Shaping a nanobody against an ArnR1-like winged helix protein

The target was an ArnR1-like winged helix-turn-helix domain from an Archaeoglobales protein, possibly one part of a longer chain. The site was a mostly helical surface where charged side chains mingle with hydrophobic ones.

Target sequence: MQWIRILEFLWKRGESELKEIAKNIRVPEVVVKLEVERMKEKGFVNVDNEKVKISEKGLKELQKYVKRI

The starting binder was a 124-residue nanobody: QVQLVESGGGLVQAGGSLKVSCAASGRTSSISRMAWFRQAPGKEREFVSGIFRSGSTFYADSVKGRFTISRDNTKNTVSLQMDSLKPEDTAVYYCAAEDLSGPLGLGAEGFDYWGQGTQVTVSS

Residues are numbered sequentially along each chain, not by an antibody scheme. Every structure and binding effect described here came from computation rather than measurement. Each round made one swap in the binder and compared the result with the best design so far, initially the starting nanobody.

Round 1. Glu98→Gln changed a CDR3 residue that lay against the target's Arg38 and Lys42 and formed salt bridges with them. The swap was predicted to destabilize the complex greatly and was dropped. The variant could not be placed reliably on the target. Glutamine keeps glutamate's shape but lacks its charge, so the salt bridges probably mattered.

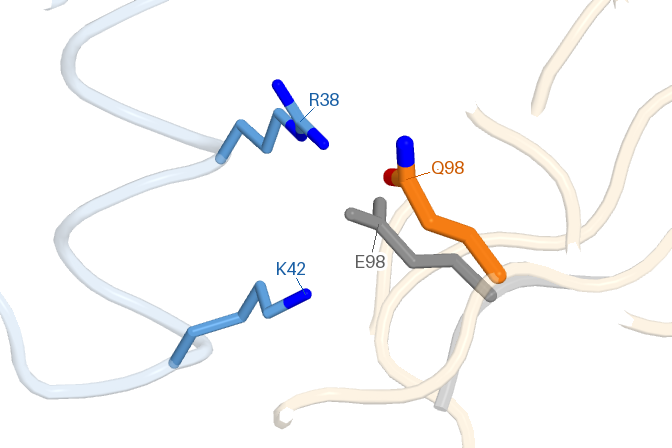
Glu98→Gln beside the target's Arg38 and Lys42, with the old side chain in gray, the new one in orange and target residues in blue. In every panel, a dashed line is a polar contact in that particular model; the text follows the consensus of the predictions, so the two can differ.

Round 2. In CDR1, Arg33→Glu reversed the charge of a residue resting against the target's Arg38, positive next to positive. A large destabilization was predicted, so arginine stayed. No dependable binding geometry emerged. An acid might seem a natural partner for Arg38, but the target's Glu41 was also nearby and may have repelled it.

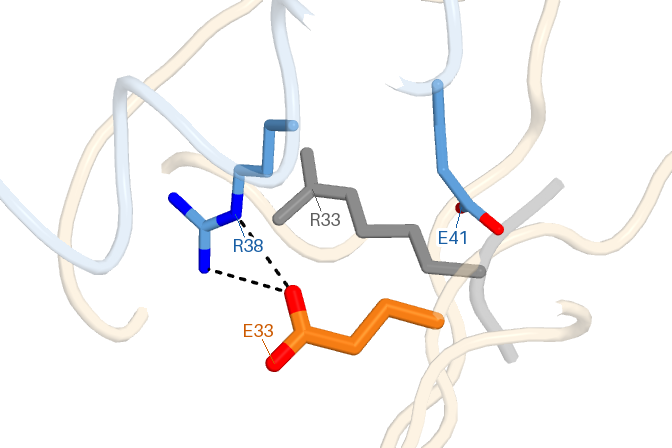
Arg33→Glu, shown with the target's Arg38 and Glu41.

Round 3. Arg33→Tyr put a neutral aromatic ring at the same spot beside the target's Arg38. This was predicted to destabilize the complex and was set aside. The binder's placement was again uncertain. Both replacements removed the like-charge pairing, which suggests that arginine's reach or charge was worth more than any repulsion cost.

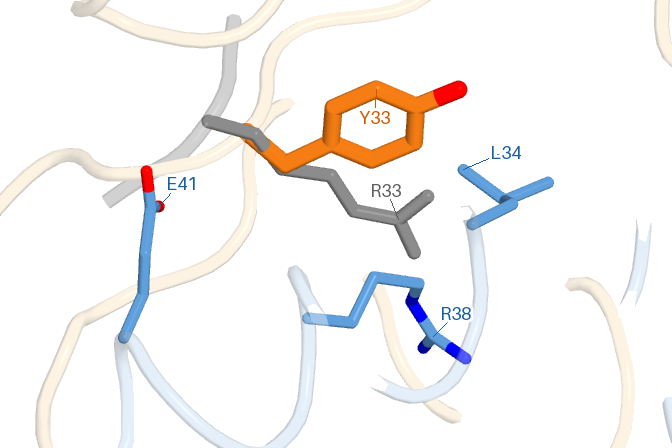
Arg33→Tyr with the target's Leu34, Arg38 and Glu41.

Round 4. Glu98→Tyr traded the acid that paired with the target's Arg38 and Lys42 for an aromatic side chain. The complex was predicted to be far less stable, and glutamate remained. The model gave no trustworthy arrangement. A ring can lie against positive groups, but apparently that was no substitute for a negative charge.

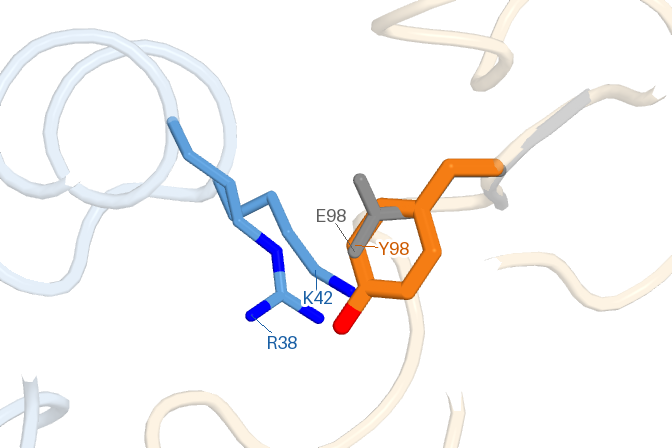
Glu98→Tyr next to the target's Arg38 and Lys42.

Round 5. Leu100→His altered a CDR3 residue that leaned on the target's Glu41. The prediction was a sharp destabilization, and the swap was discarded. With the binding geometry unresolved, the cause was unclear, though a rigid ring may have been hard to fit there.

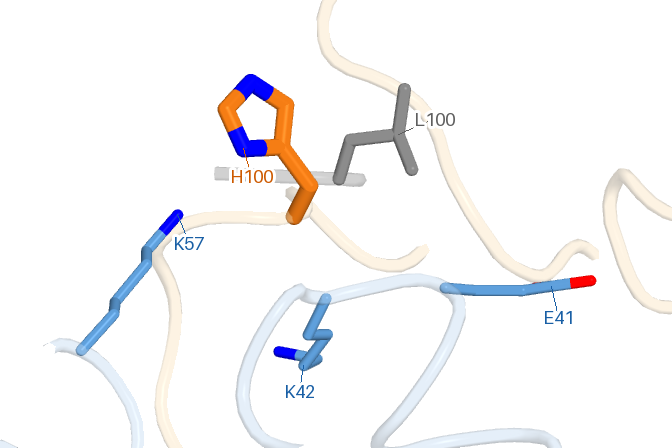
Leu100→His among the target's Glu41, Lys42 and Lys57.

Round 6. Leu106→Gly removed a CDR3 side chain that touched the target's Met1. It was predicted to stabilize the complex, and the variant became the best design so far. Gly106 made no lasting target contact, and backbone hydrogen bonds from the binder's Pro103 to the target's Lys42 and from its Gly105 to Trp3 disappeared. Those losses do not explain a gain; perhaps glycine let the loop relax.

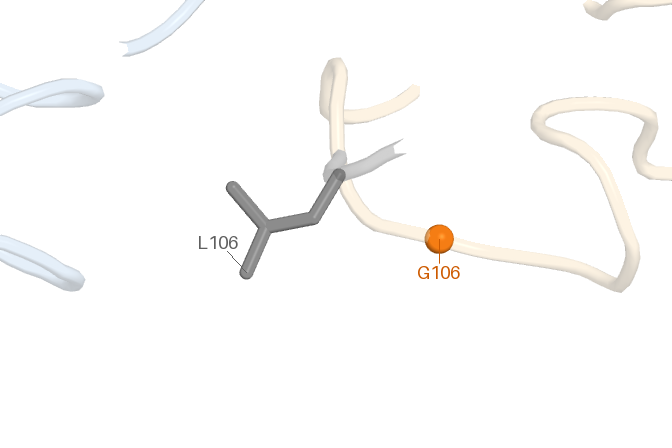
Leu106→Gly, with no target residue close enough to be drawn.

Round 7. Asp99→Thr changed a CDR3 residue whose backbone hydrogen-bonded to the target's Lys42. Predicted stability was essentially unchanged, so aspartate was retained. Threonine kept the bond, as might be expected for a main-chain contact. Elsewhere, the binder's Ser32 gained a hydrogen bond to the target's Glu41, while its Leu104 stopped nestling against Glu61, and these shifts may have cancelled out.

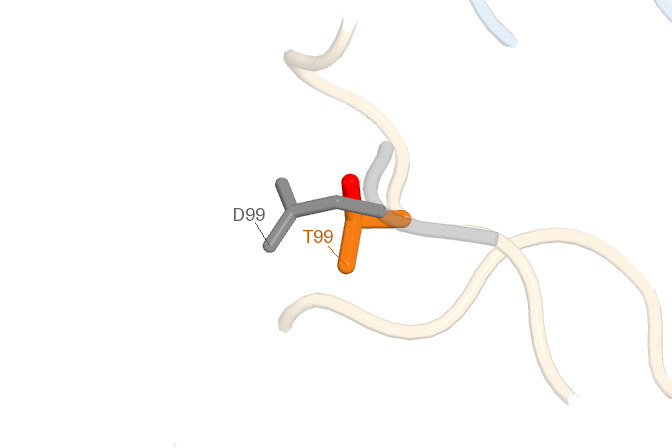
Asp99→Thr, with no target residue within drawing distance.

Round 8. Leu100→Val shortened the side chain that lay against the target's Glu41. The complex was predicted to be about as stable as before, and the swap was not adopted. Valine only grazed the target's Glu41, Lys42 and Lys57, suggesting that leucine's closer contact had brought little net benefit.

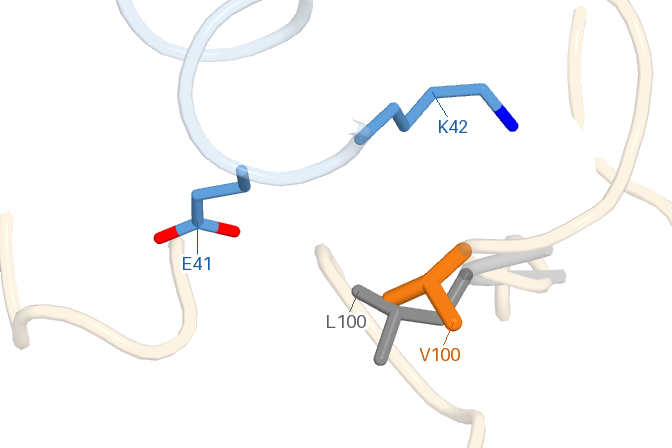
Leu100→Val near the target's Glu41 and Lys42.

Round 9. Leu104→Asn put a polar group into a CDR3 position surrounded by the target's Trp3, Arg38, Met39, Lys42, Phe44 and Glu61, where the backbone also hydrogen-bonded to Arg38 and Glu61. Strong destabilization was predicted, and leucine stayed. The variant found no convincing position on the target. Asparagine is close to leucine in size, so its polarity probably clashed with this largely hydrophobic pocket.

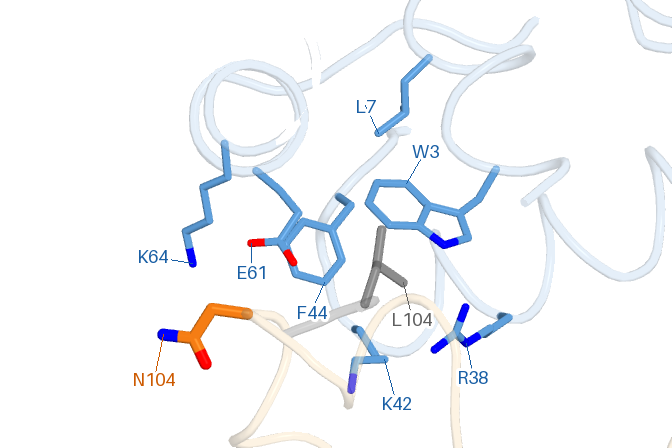
Leu104→Asn with target residues including Trp3, Arg38, Lys42, Phe44 and Glu61.

Round 10. In CDR2, Ser56→Met replaced a residue that, in the best design so far, hydrogen-bonded to the target's Glu37. The swap was predicted to stabilize the complex and was carried forward alongside Gly106. Methionine gave up the bond and lay against the target's Lys33 and Glu37. Charged residues have nonpolar stems, and covering them was probably worth more than serine's hydrogen bond.

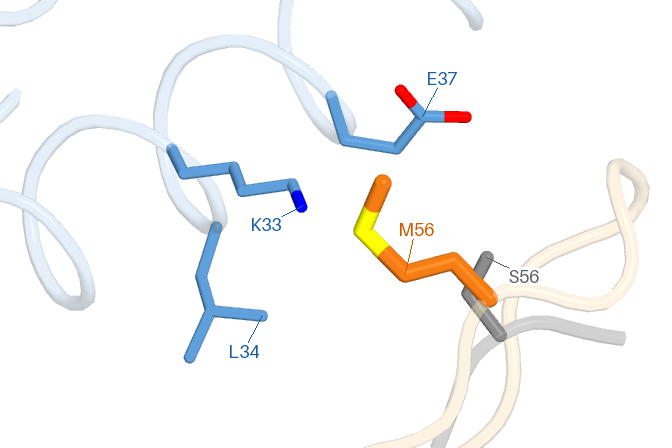
Ser56→Met beside the target's Lys33, Leu34 and Glu37.

Round 11. Glu98→Gln came up again, now with Met56 and Gly106 present and the salt bridges to the target's Arg38 and Lys42 still in place beforehand. It was once more predicted to destabilize the complex severely and was dropped. No reliable placement was found, so the gains elsewhere apparently could not make up for the missing charge.

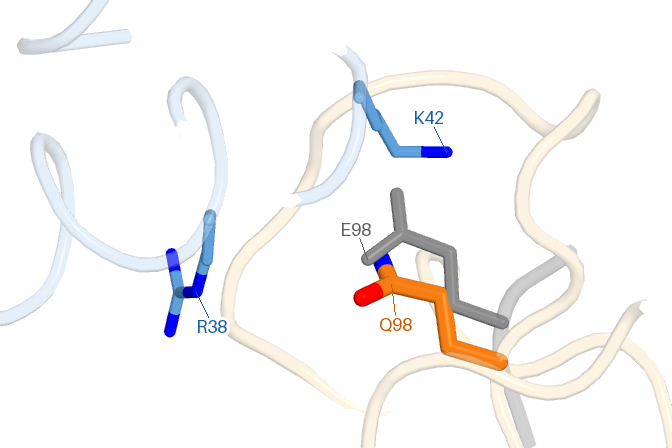
Glu98→Gln, drawn with the target's Arg38 and Lys42.

Round 12. Gly102→Trp added a large side chain to a CDR3 residue whose backbone hydrogen-bonded to the target's Lys42. The predicted result was a much less stable complex, so glycine was kept. That bond survived, but the binder's Leu104 lost its backbone hydrogen bond to the target's Glu61. Tryptophan may have strained the loop and disturbed how Leu104 sat.

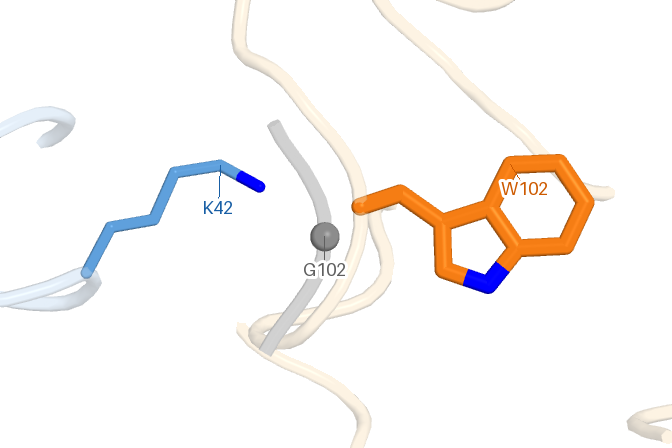
Gly102→Trp next to the target's Lys42.

Round 13. Ser32→Asp introduced an acid into CDR1, where serine was by then hydrogen-bonded to the target's Glu41. This was predicted to destabilize the complex heavily and went no further. The modelled arrangement was too uncertain to read. Replacing a hydrogen-bond donor with a negative charge beside glutamate probably turned attraction into repulsion.

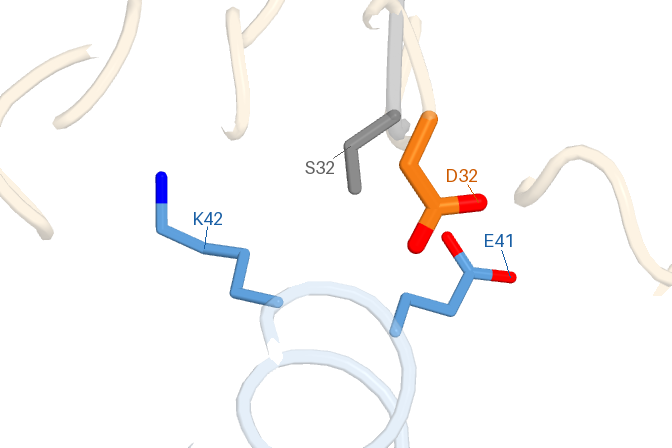
Ser32→Asp near the target's Glu41 and Lys42.

Round 14. Leu100→Ser placed a small polar residue where leucine met the target's Glu41. Stabilization was predicted, and this became the best design so far. Serine only brushed the target's Glu41, Lys42 and Lys57, but the binder's Pro103 regained its backbone hydrogen bond to Lys42. Given that valine was neutral and histidine harmful in the predictions, being both small and polar may have suited these charged surroundings and helped the loop settle.

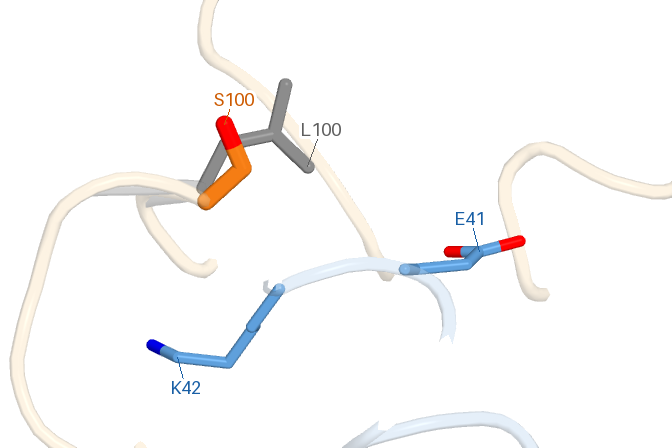
Leu100→Ser with the target's Glu41 and Lys42.

Round 15. Phe58→Leu took the ring from a CDR2 residue resting on the target's Leu34. The complex was predicted to lose stability, and phenylalanine remained. Leucine still reached Leu34, but probably covered that hydrophobic side chain less fully than a broad ring did.

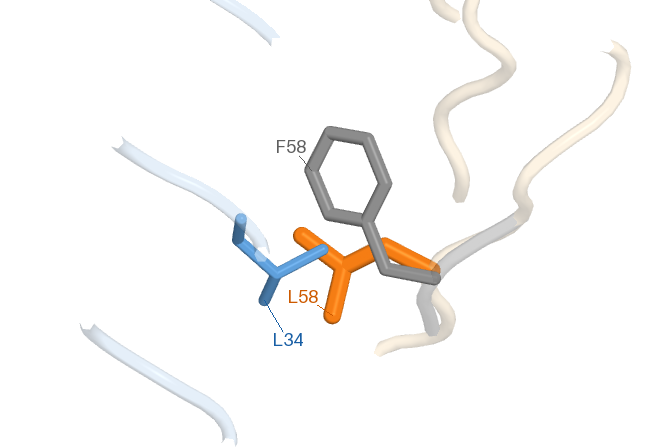
Phe58→Leu beside the target's Leu34.

Round 16. Arg53→Asp reversed the charge of a CDR2 residue whose backbone hydrogen-bonded to the target's Glu41. A major destabilization was predicted, and the swap was rejected. The binder could not be positioned with any certainty. Although the original bond used the main chain, an acidic side chain so near Glu41 was likely repelled.

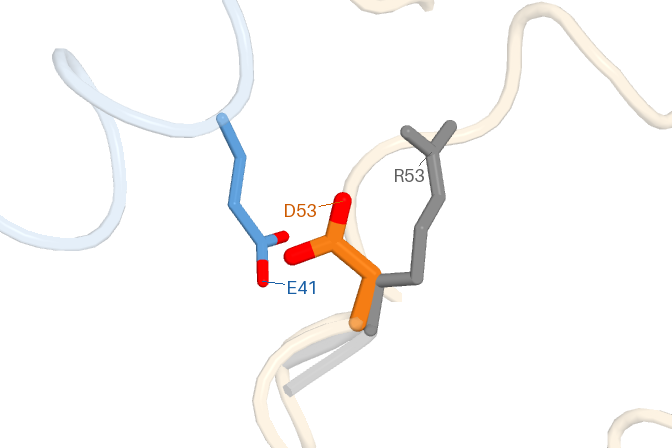
Arg53→Asp next to the target's Glu41.

Round 17. Leu104→Phe enlarged the residue lodged among the target's Trp3, Arg38, Met39, Lys42 and Phe44, with backbone hydrogen bonds to Arg38 and Glu61. It was predicted to destabilize the complex greatly, so leucine was retained. Phenylalanine kept those contacts, but the binder's Pro103 lost its backbone bond to the target's Lys42. That seems little for so large an effect, though the ring may have crowded the pocket and shifted the loop.

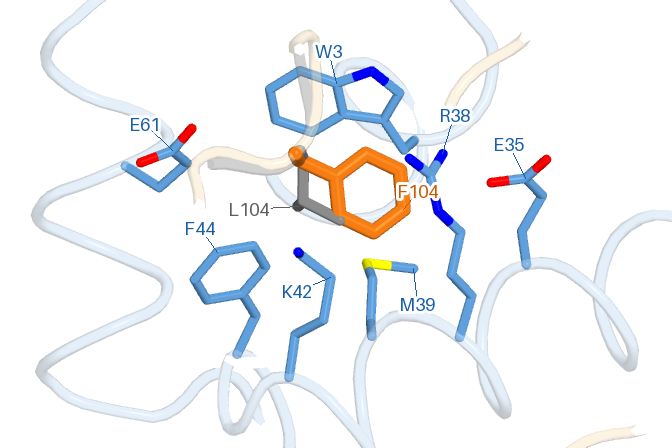
Leu104→Phe amid target residues including Trp3, Arg38, Met39, Lys42 and Phe44.

Round 18. Phe52→Leu shrank a CDR2 side chain that spanned the target's Leu34, Glu37, Arg38 and Glu41. Predicted stability fell steeply, and the swap was not kept. Leucine no longer reached Arg38, and the binder's Ser54 lost its hydrogen bond to the target's Glu37. The ring probably both covered the helix and held CDR2 in position.

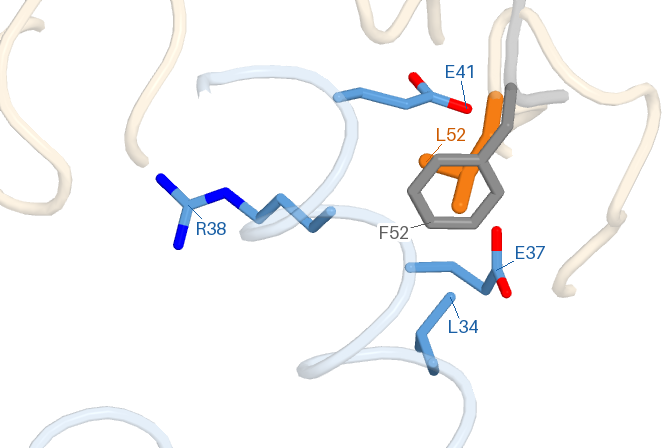
Phe52→Leu with the target's Leu34, Glu37, Arg38 and Glu41.

The best design overall carried Ser56→Met/Leu100→Ser/Leu106→Gly. It was predicted to form a far more stable complex than the starting nanobody, with a confidently modelled interface.

Final sequence: QVQLVESGGGLVQAGGSLKVSCAASGRTSSISRMAWFRQAPGKEREFVSGIFRSGMTFYADSVKGRFTISRDNTKNTVSLQMDSLKPEDTAVYYCAAEDSSGPLGGGAEGFDYWGQGTQVTVSS

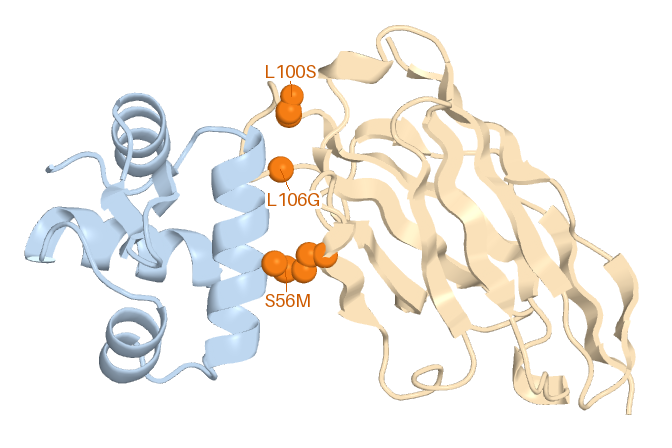
The whole final complex, with the target in pale blue, the binder in pale orange and side chains that differ from the start as orange spheres.

The predictions favored a binder built around a hydrophobic anchor and a charged one. Leu104 filled the target's pocket at Trp3, Met39 and Phe44, where neither polar asparagine nor larger phenylalanine served, and Glu98 supplied a negative charge for the target's Arg38 and Lys42. Along the helix, the models preferred aromatic rings at binder positions 52 and 58, over the target's Leu34 to Glu41, and methionine at 56 against Lys33 and Glu37. Arg33 was best left alone despite its like-charged neighbor.

In CDR3, whose backbone hydrogen-bonded to the target's Lys42, the predictions favored small residues: serine at 100 and glycine at 102 and 106. They argued against the bulky rings tried at 100 and 102, and against acids at binder positions 32, 33 and 53, all near the target's Glu41.